# Mutating a minibinder against a DUF2383 protein

The target is a DUF2383 domain-containing protein from Pseudomonadota.

Target sequence: MASNHDISVLNGLIETTLDSVDGYRRSASEASAGQFAAMFSERANERQQVVQQLQQEVRRLGGTPEDDGSVLAAAHRTFLSIRDSLTGKGDDSQVIAEVERGEDFLRNKWETALADAELGQETRQLITQAYESVRRGAEQARALNQGMSGSSSMGSSSL

Starting binder: MSLIELLVILFLHLVIFLKAMAKEFEKNGGFTEEDIELFFLYVKDYVEFVGEVSEKVKEEEKKEQ

The predicted pose of the binder on its target:
């Protein structure tokens, strides 16, 4: 019973984190500046490693690990690609804003899992350790987006 | 690309998204909280883009007058 709950929570995180991997790979391909493309590719690789850690724990618990993201998230990314193609997209500020939205979505999902009182100790430890990647990614995306918006209001970004 | 081709592409993608929604519903026996959040995100982005296209069409019609 507890193992099945832990497996369910972990597979939900795996699905959302795979969506993050795919999202970063799309953002890397959409970015005009080489430094942003490289940064987003590196984050995708980091998130793939997080996925592998979660999948390994699901296997240890006797479950079947999730190996695909959401079909809804994939459809949404396809729409964004069509839209960007039709508008002659080369605007890194829009790419970065979309990265920040994705990071906020992922962070909220992760924080919900951390608040789950029914998790076993080993699952909670793994999720807590992997949360550092999520926290750093969300902070990076927020800082990039604020820099792109011409953040003369640096006071708001320090909060 | 013509306006008609653009509208066809937009409607086809809307159909694809609705099929993805139906697929998630059948798979899970309902919609998860994540499915609902993704639905609203899609609707927001889709409606905003359609609005942008609509404004461009109005501007082009003015120029042709």
């Amino acid at each position: 019973m507890a193992s099945n709950h832990d497996i369910s929570v972990l597979n939900g995180l795996i699905e959302t984190t795979l969506d993050s991997v795919d999202g970063y790979r799309r953002s890397a391909s959409e970015a005009s500046a080489g430094q942003f493309a490289a940064m987003f590719s590196e984050r995708a690789n980091e998130r793939q490693q997080v996925v592998q850690q979660l999948q390994q724990e699901v296997r240890r618990l006797g479950g079947t690990p999730e190996d695909d993201g959401s079909v809804l998230a994939a459809a949404h990314r396809t729409f964004l690609s069509i839209r960007d193609s039709l508008t002659g997209k080369g605007d890194d500020s829009q790419v970065i804003a979309e990265v920040e939205r994705g990071e906020d979505f992922l962070r909220n999902k992760w924080e919900t899992a951390l608040a789950d009182a029914e998790l076993g100790q080993e699952t909670r430890q793994l999720i807590t350790q992997a949360y550092e990647s999520v926290r750093r990614g969300a902070e990076q995306a927020r800082a990039l987006n604020q820099g792109m918006s011409g953040s003369s209001s640096m006071g708001s970004s320090s909060l | 690309m013509s306006l008609i081709e653009l509208l066809v592409i937009l409607f086809l993608h809307l159909v694809i998204f609705l099929k993805a929604m139906a697929k998630e519903f059948e798979k899970n026996g309902g919609f998860t909280e994540e499915d609902i959040e993704l639905f609203f995100l899609y609707v927001k982005d889709y409606v905003e883009f359609v609005g942008e296209v609509s404004e461009k069409v109005k501007e082009e019609e003015k120029k042709e007058q």

All structures and binding outcomes here are computed, and none has been measured experimentally.

## Mutant 1

With leucine in place of the binder's Met1, histidine in place of Leu10 and methionine in place of Leu41, predicted affinity falls. Position 1 still meets target Leu86, but position 10 loses its faint contact with target Phe79, and position 41 trades target His76 for Phe105. The mutations' effects cannot be separated, and the starting design remains the incumbent.

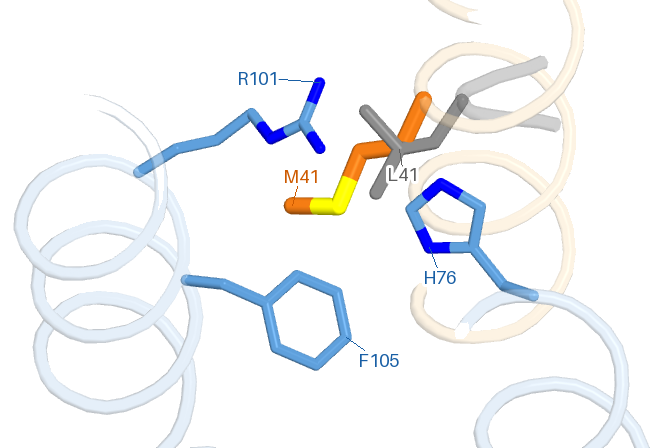
Methionine in place of Leu41 near target His76, Arg101 and Phe105, with the old side chain gray, the new one orange and target residues blue. In every panel, a dashed line is a polar contact in that particular model; some don't hold up in repeat predictions, and the text doesn't count them.

## Mutant 2

Threonine in place of Glu34, on the binder's second helix, is predicted to bind much more tightly. The glutamate hydrogen-bonds to target Thr16 but sits near the target's acidic Glu15 and Asp19. Threonine probably relieves that repulsion, and it hydrogen-bonds to target Lys109. This becomes the incumbent.

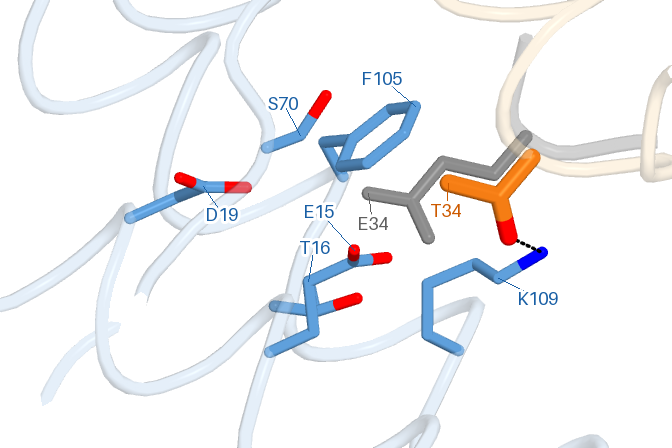
Threonine in place of Glu34, with target Glu15, Thr16, Asp19 and Lys109.

## Mutant 3

Leucine in place of Glu52 leaves predicted affinity about level. Neither side chain consistently reaches the target, and the incumbent stays.

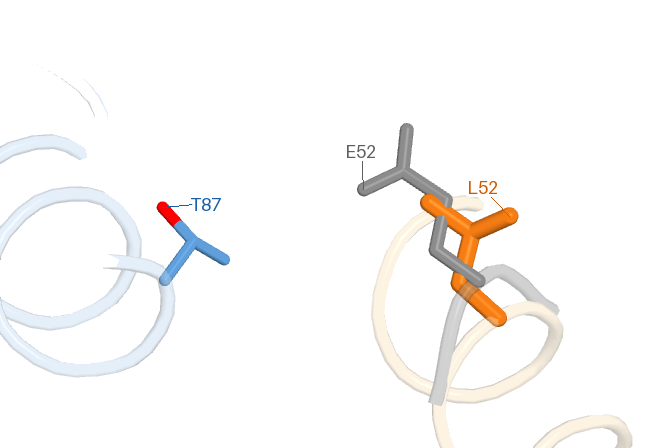
Leucine in place of Glu52, with target Thr87.

## Mutant 4

Leucine in place of Ala20, methionine in place of Glu24 and phenylalanine in place of Glu37 are predicted to destabilize the complex greatly. Leu20 rests against target Val71, but Met24 only grazes target Leu72. Phe37 keeps the contact with target Phe105 while forfeiting the salt bridge to Lys109, one plausible cost of this discarded set.

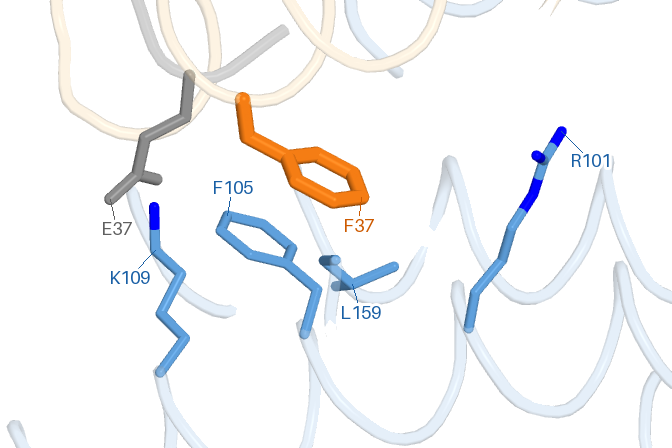
Phenylalanine in place of Glu37, with target Phe105 and Lys109.

## Mutant 5

With valine in place of both Glu24 and Glu37, and methionine in place of Tyr46, predicted affinity is far lower. In the incumbent, which stands, these positions touch the target's Val71 and Leu72, Phe105 and Lys109, and Phe79, respectively. The mutant cannot be placed reliably, so its contacts offer no explanation.

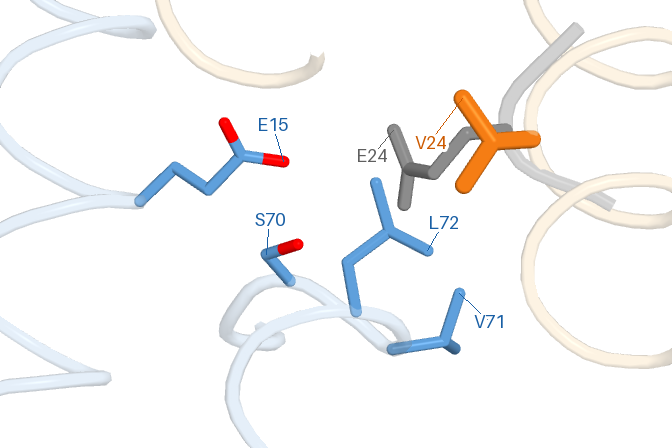
Valine in place of Glu24, with target Glu15, Val71 and Leu72.

## Mutant 6

Predicted affinity rises with glutamine in place of Glu24, on the binder's first helix. Glutamine keeps the contact with target Leu72, meets Ser70 and hydrogen-bonds to Glu15. A neutral amide likely suits this acidic neighbor better than a carboxylate does. The mutation is carried forward.

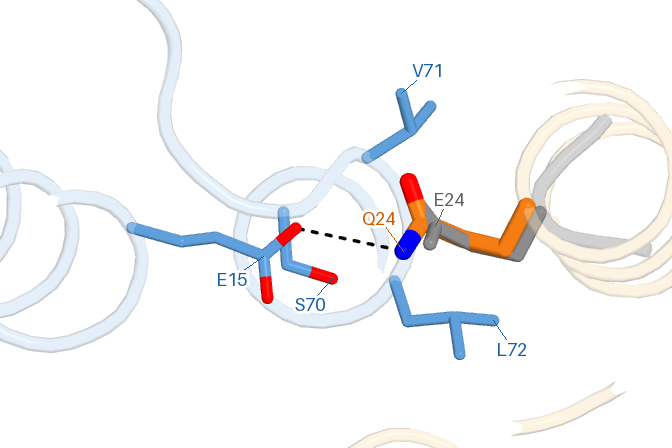
Glutamine in place of Glu24, with target Glu15, Ser70 and Leu72.

## Mutant 7

Asparagine in place of Glu33, glutamate in place of Asp35 and arginine in place of Tyr46 are predicted to bind far more weakly. The original residues brush target Lys109, touch Leu72 and lie against Phe79, respectively. The mutant's placement is too uncertain to identify a cause, and it is dropped.

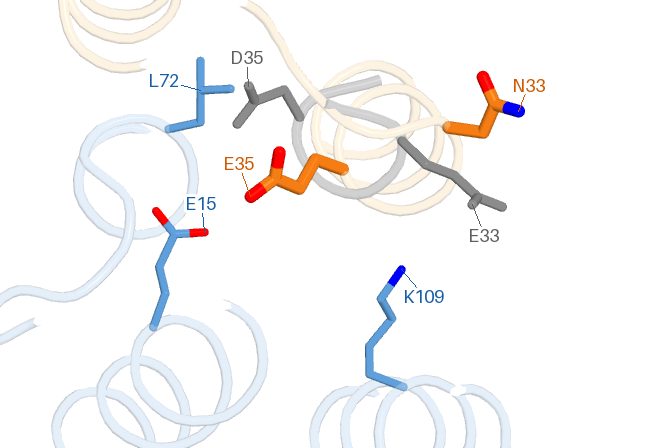
Glutamate in place of Asp35 and asparagine in place of Glu33, laid onto the earlier pose, with target Glu15, Leu72 and Lys109.

## Mutant 8

Tryptophan in place of His13 barely changes predicted affinity. The larger ring keeps a backbone hydrogen bond to target Ala75, swaps the one to Phe79 for one to Thr78, and reaches Ile82. Contacts lost elsewhere with target Leu72 and Phe105 may offset the gains. The incumbent stays.

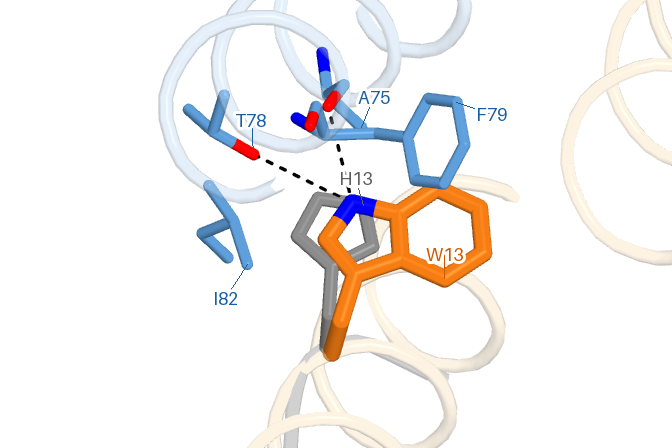
Tryptophan in place of His13, with target Ala75, Thr78, Phe79 and Ile82.

## Mutant 9

With histidine in place of Gln24, predicted affinity falls sharply. Histidine makes no lasting target contact, and binder Lys27 also loses its salt bridges to target Glu15 and Glu66. The rigid ring may be unable to reproduce the flexible amide's reach, and glutamine is retained.

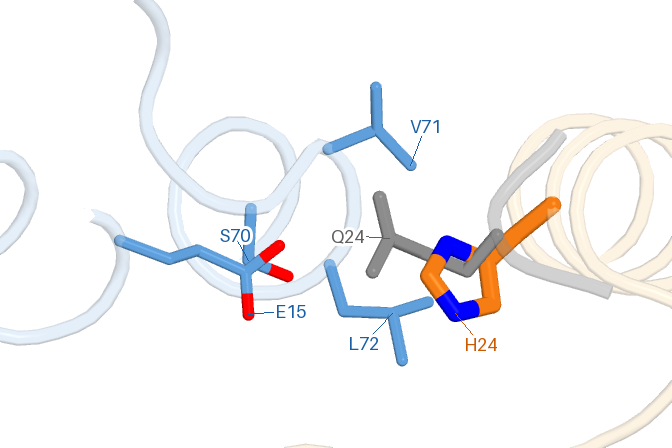
Histidine in place of Gln24, with target Glu15, Ser70 and Leu72.

## Mutant 10

Glutamate in place of Ile4, aspartate in place of Phe40 and isoleucine in place of Leu41 give much the same predicted affinity. Positions 4 and 40 do not engage the target before or after, which may explain why they accept charges. Ile41 preserves the hydrophobic contact with target Phe105 and adds His76. None is kept.

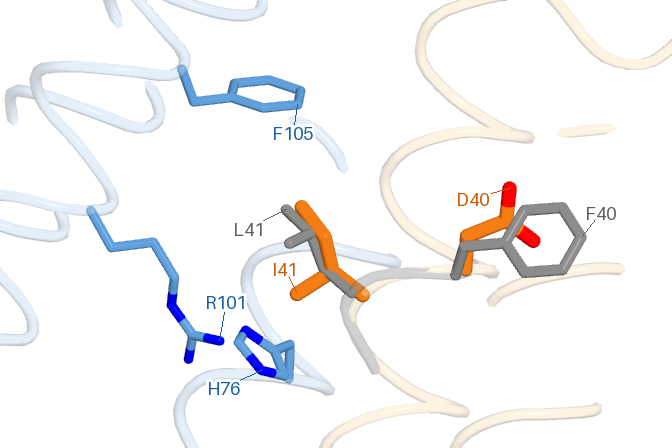
Isoleucine in place of Leu41 and aspartate in place of Phe40, with target His76 and Phe105.

## Mutant 11

Tyrosine in place of both His13 and Thr34, with valine in place of Tyr42, is predicted to bind about as tightly as the incumbent, which remains. Tyr13 exchanges backbone hydrogen bonds for one to target Thr78, and Val42 trades target Phe79 for Leu72. Tyr34 hydrogen-bonds to target Asp19 rather than Lys109, suggesting that a neutral polar group matters more here than small size.

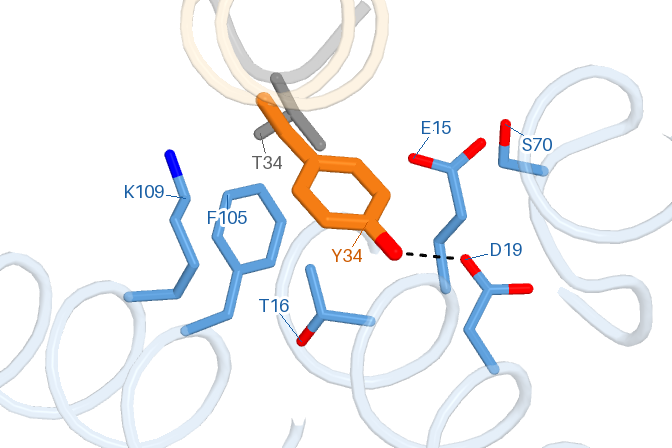
Tyrosine in place of Thr34, with target Glu15, Asp19, Phe105 and Lys109.

## Mutant 12

Valine in place of Ala20, glutamate in place of Asp35 and phenylalanine in place of Leu38 are predicted to destabilize the complex severely. All three original residues touch target Leu72, and each replacement is larger. Crowding is possible, but no dependable arrangement emerges to confirm it. The set is rejected.

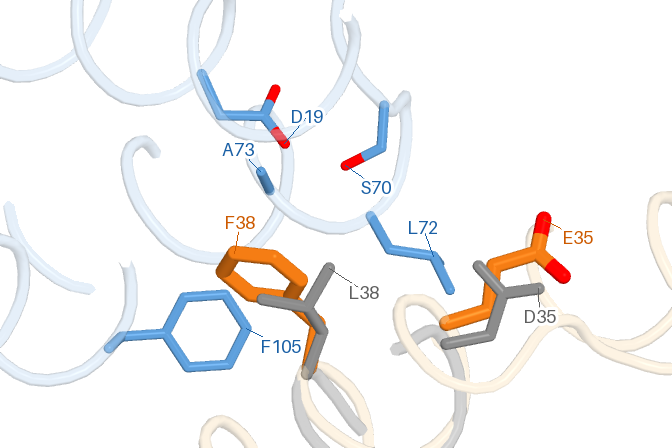
Phenylalanine in place of Leu38 and glutamate in place of Asp35, with target Leu72, Ala73 and Phe105.

## Mutant 13

Predicted affinity is lower with glycine in place of Lys27. The salt bridges to target Glu15 and Glu66 vanish, as does binder Gln24's hydrogen bond to Glu15. Positive charge appears useful here, though glycine may also loosen the helix. Lysine stays.

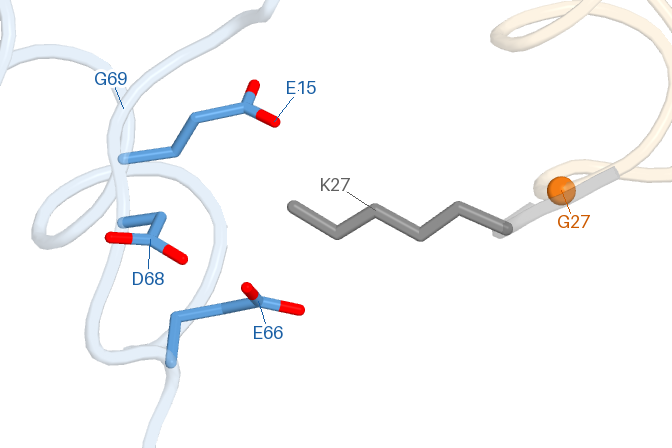
Glycine in place of Lys27, with target Glu15 and Glu66.

## Mutant 14

Glutamine in place of His13, methionine in place of Phe17 and phenylalanine in place of Tyr42 are predicted to stabilize the complex. Gln13 gives up the backbone hydrogen bonds but lies against target Phe79 and Ile82. Position 17 moves from target Leu72 to Ala75 and His76, while Phe42 still meets target His76 and Phe79 without a hydroxyl. The fit along this target helix may improve, though no single mutation can be credited. All three enter the incumbent.

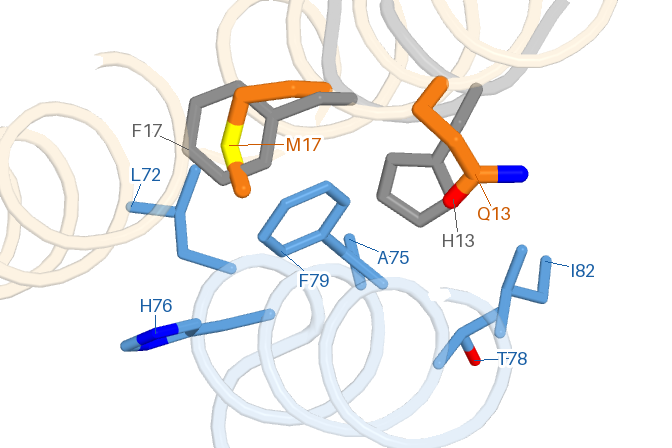
Glutamine in place of His13 and methionine in place of Phe17, with target Ala75, His76, Phe79 and Ile82.

## Mutant 15

Asparagine in place of Asp35, methionine in place of Phe42 and aspartate in place of Tyr46 are predicted to bind more weakly. The binder shifts: Met42 leaves target Phe79 for Leu72, Ala73 and Phe105, and Asp46 hydrogen-bonds to target His76. Binder positions 21, 24 and 35 all lose target Leu72, which may outweigh the new contacts. The incumbent holds.

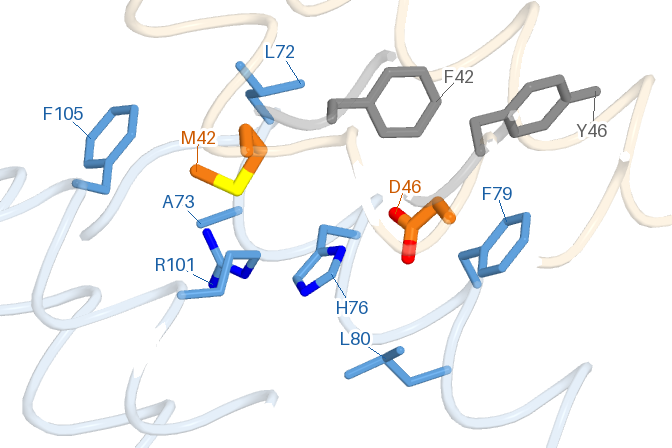
Methionine in place of Phe42 and aspartate in place of Tyr46, with the old binder laid onto the new pose, near target Leu72, His76 and Phe79.

## Mutant 16

Leucine in place of Ile16 leaves predicted affinity essentially unchanged. It contacts target Ala75 and Thr78, where isoleucine only skims Ala75, but the added contact brings no evident benefit and is not adopted.

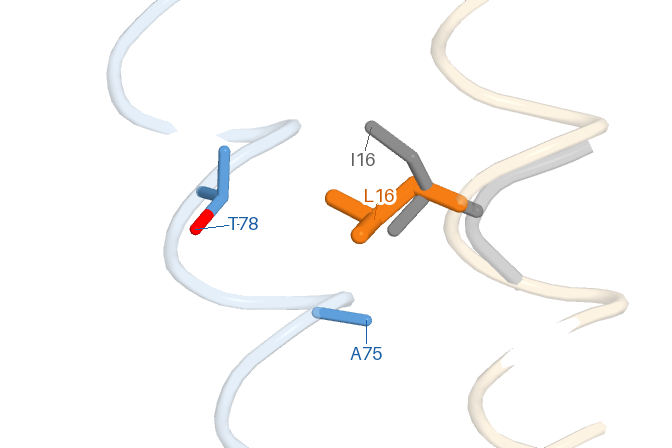
Leucine in place of Ile16, with target Ala75 and Thr78.

## The final design

Mutant 14 is the best overall, carrying Gln13, Met17, Gln24, Thr34 and Phe42. Its interface is modelled with confidence, and its predicted affinity is far higher than the starting design's.

Final binder: MSLIELLVILFLQLVIMLKAMAKQFEKNGGFTETDIELFFLFVKDYVEFVGEVSEKVKEEEKKEQ

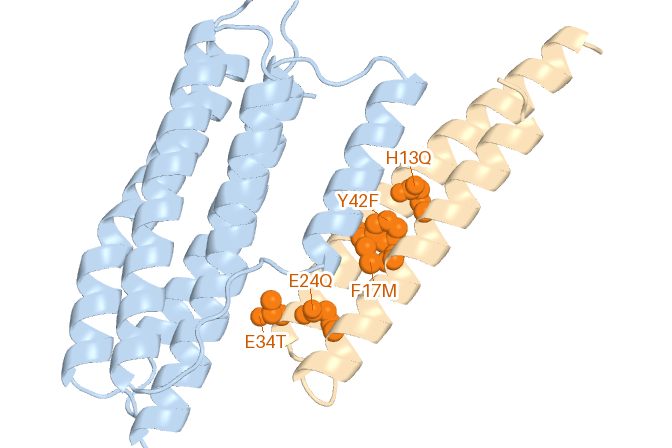
The final complex, with the target pale blue, the binder pale orange and side chains that differ from the start as orange spheres.

## What the target wants

The predictions favor largely nonpolar cover for the target helix running from Val71 to Thr87. Binder Ala20, Met21 and Leu38 surround target Leu72, Met17 meets Ala75 and His76, and aromatic rings at binder positions 42, 46 and 49 lie against Phe79. Binder Leu38 and Leu41 cover target Phe105, while position 13 accommodates varied side chains.

Near the target's acidic Glu15, Asp19 and Glu66, single mutations support neutral threonine at binder position 34, glutamine at 24 and lysine at 27. Binder Glu37 and Asp45 complement the target's Lys109 and Arg101.

The predictions argue against glutamate at 34, glutamate or histidine at 24, and glycine at 27. Enlarging Ala20 or replacing Asp35, Glu37 or Tyr46 also accompanies weaker predicted binding, although these changes occur only in combinations.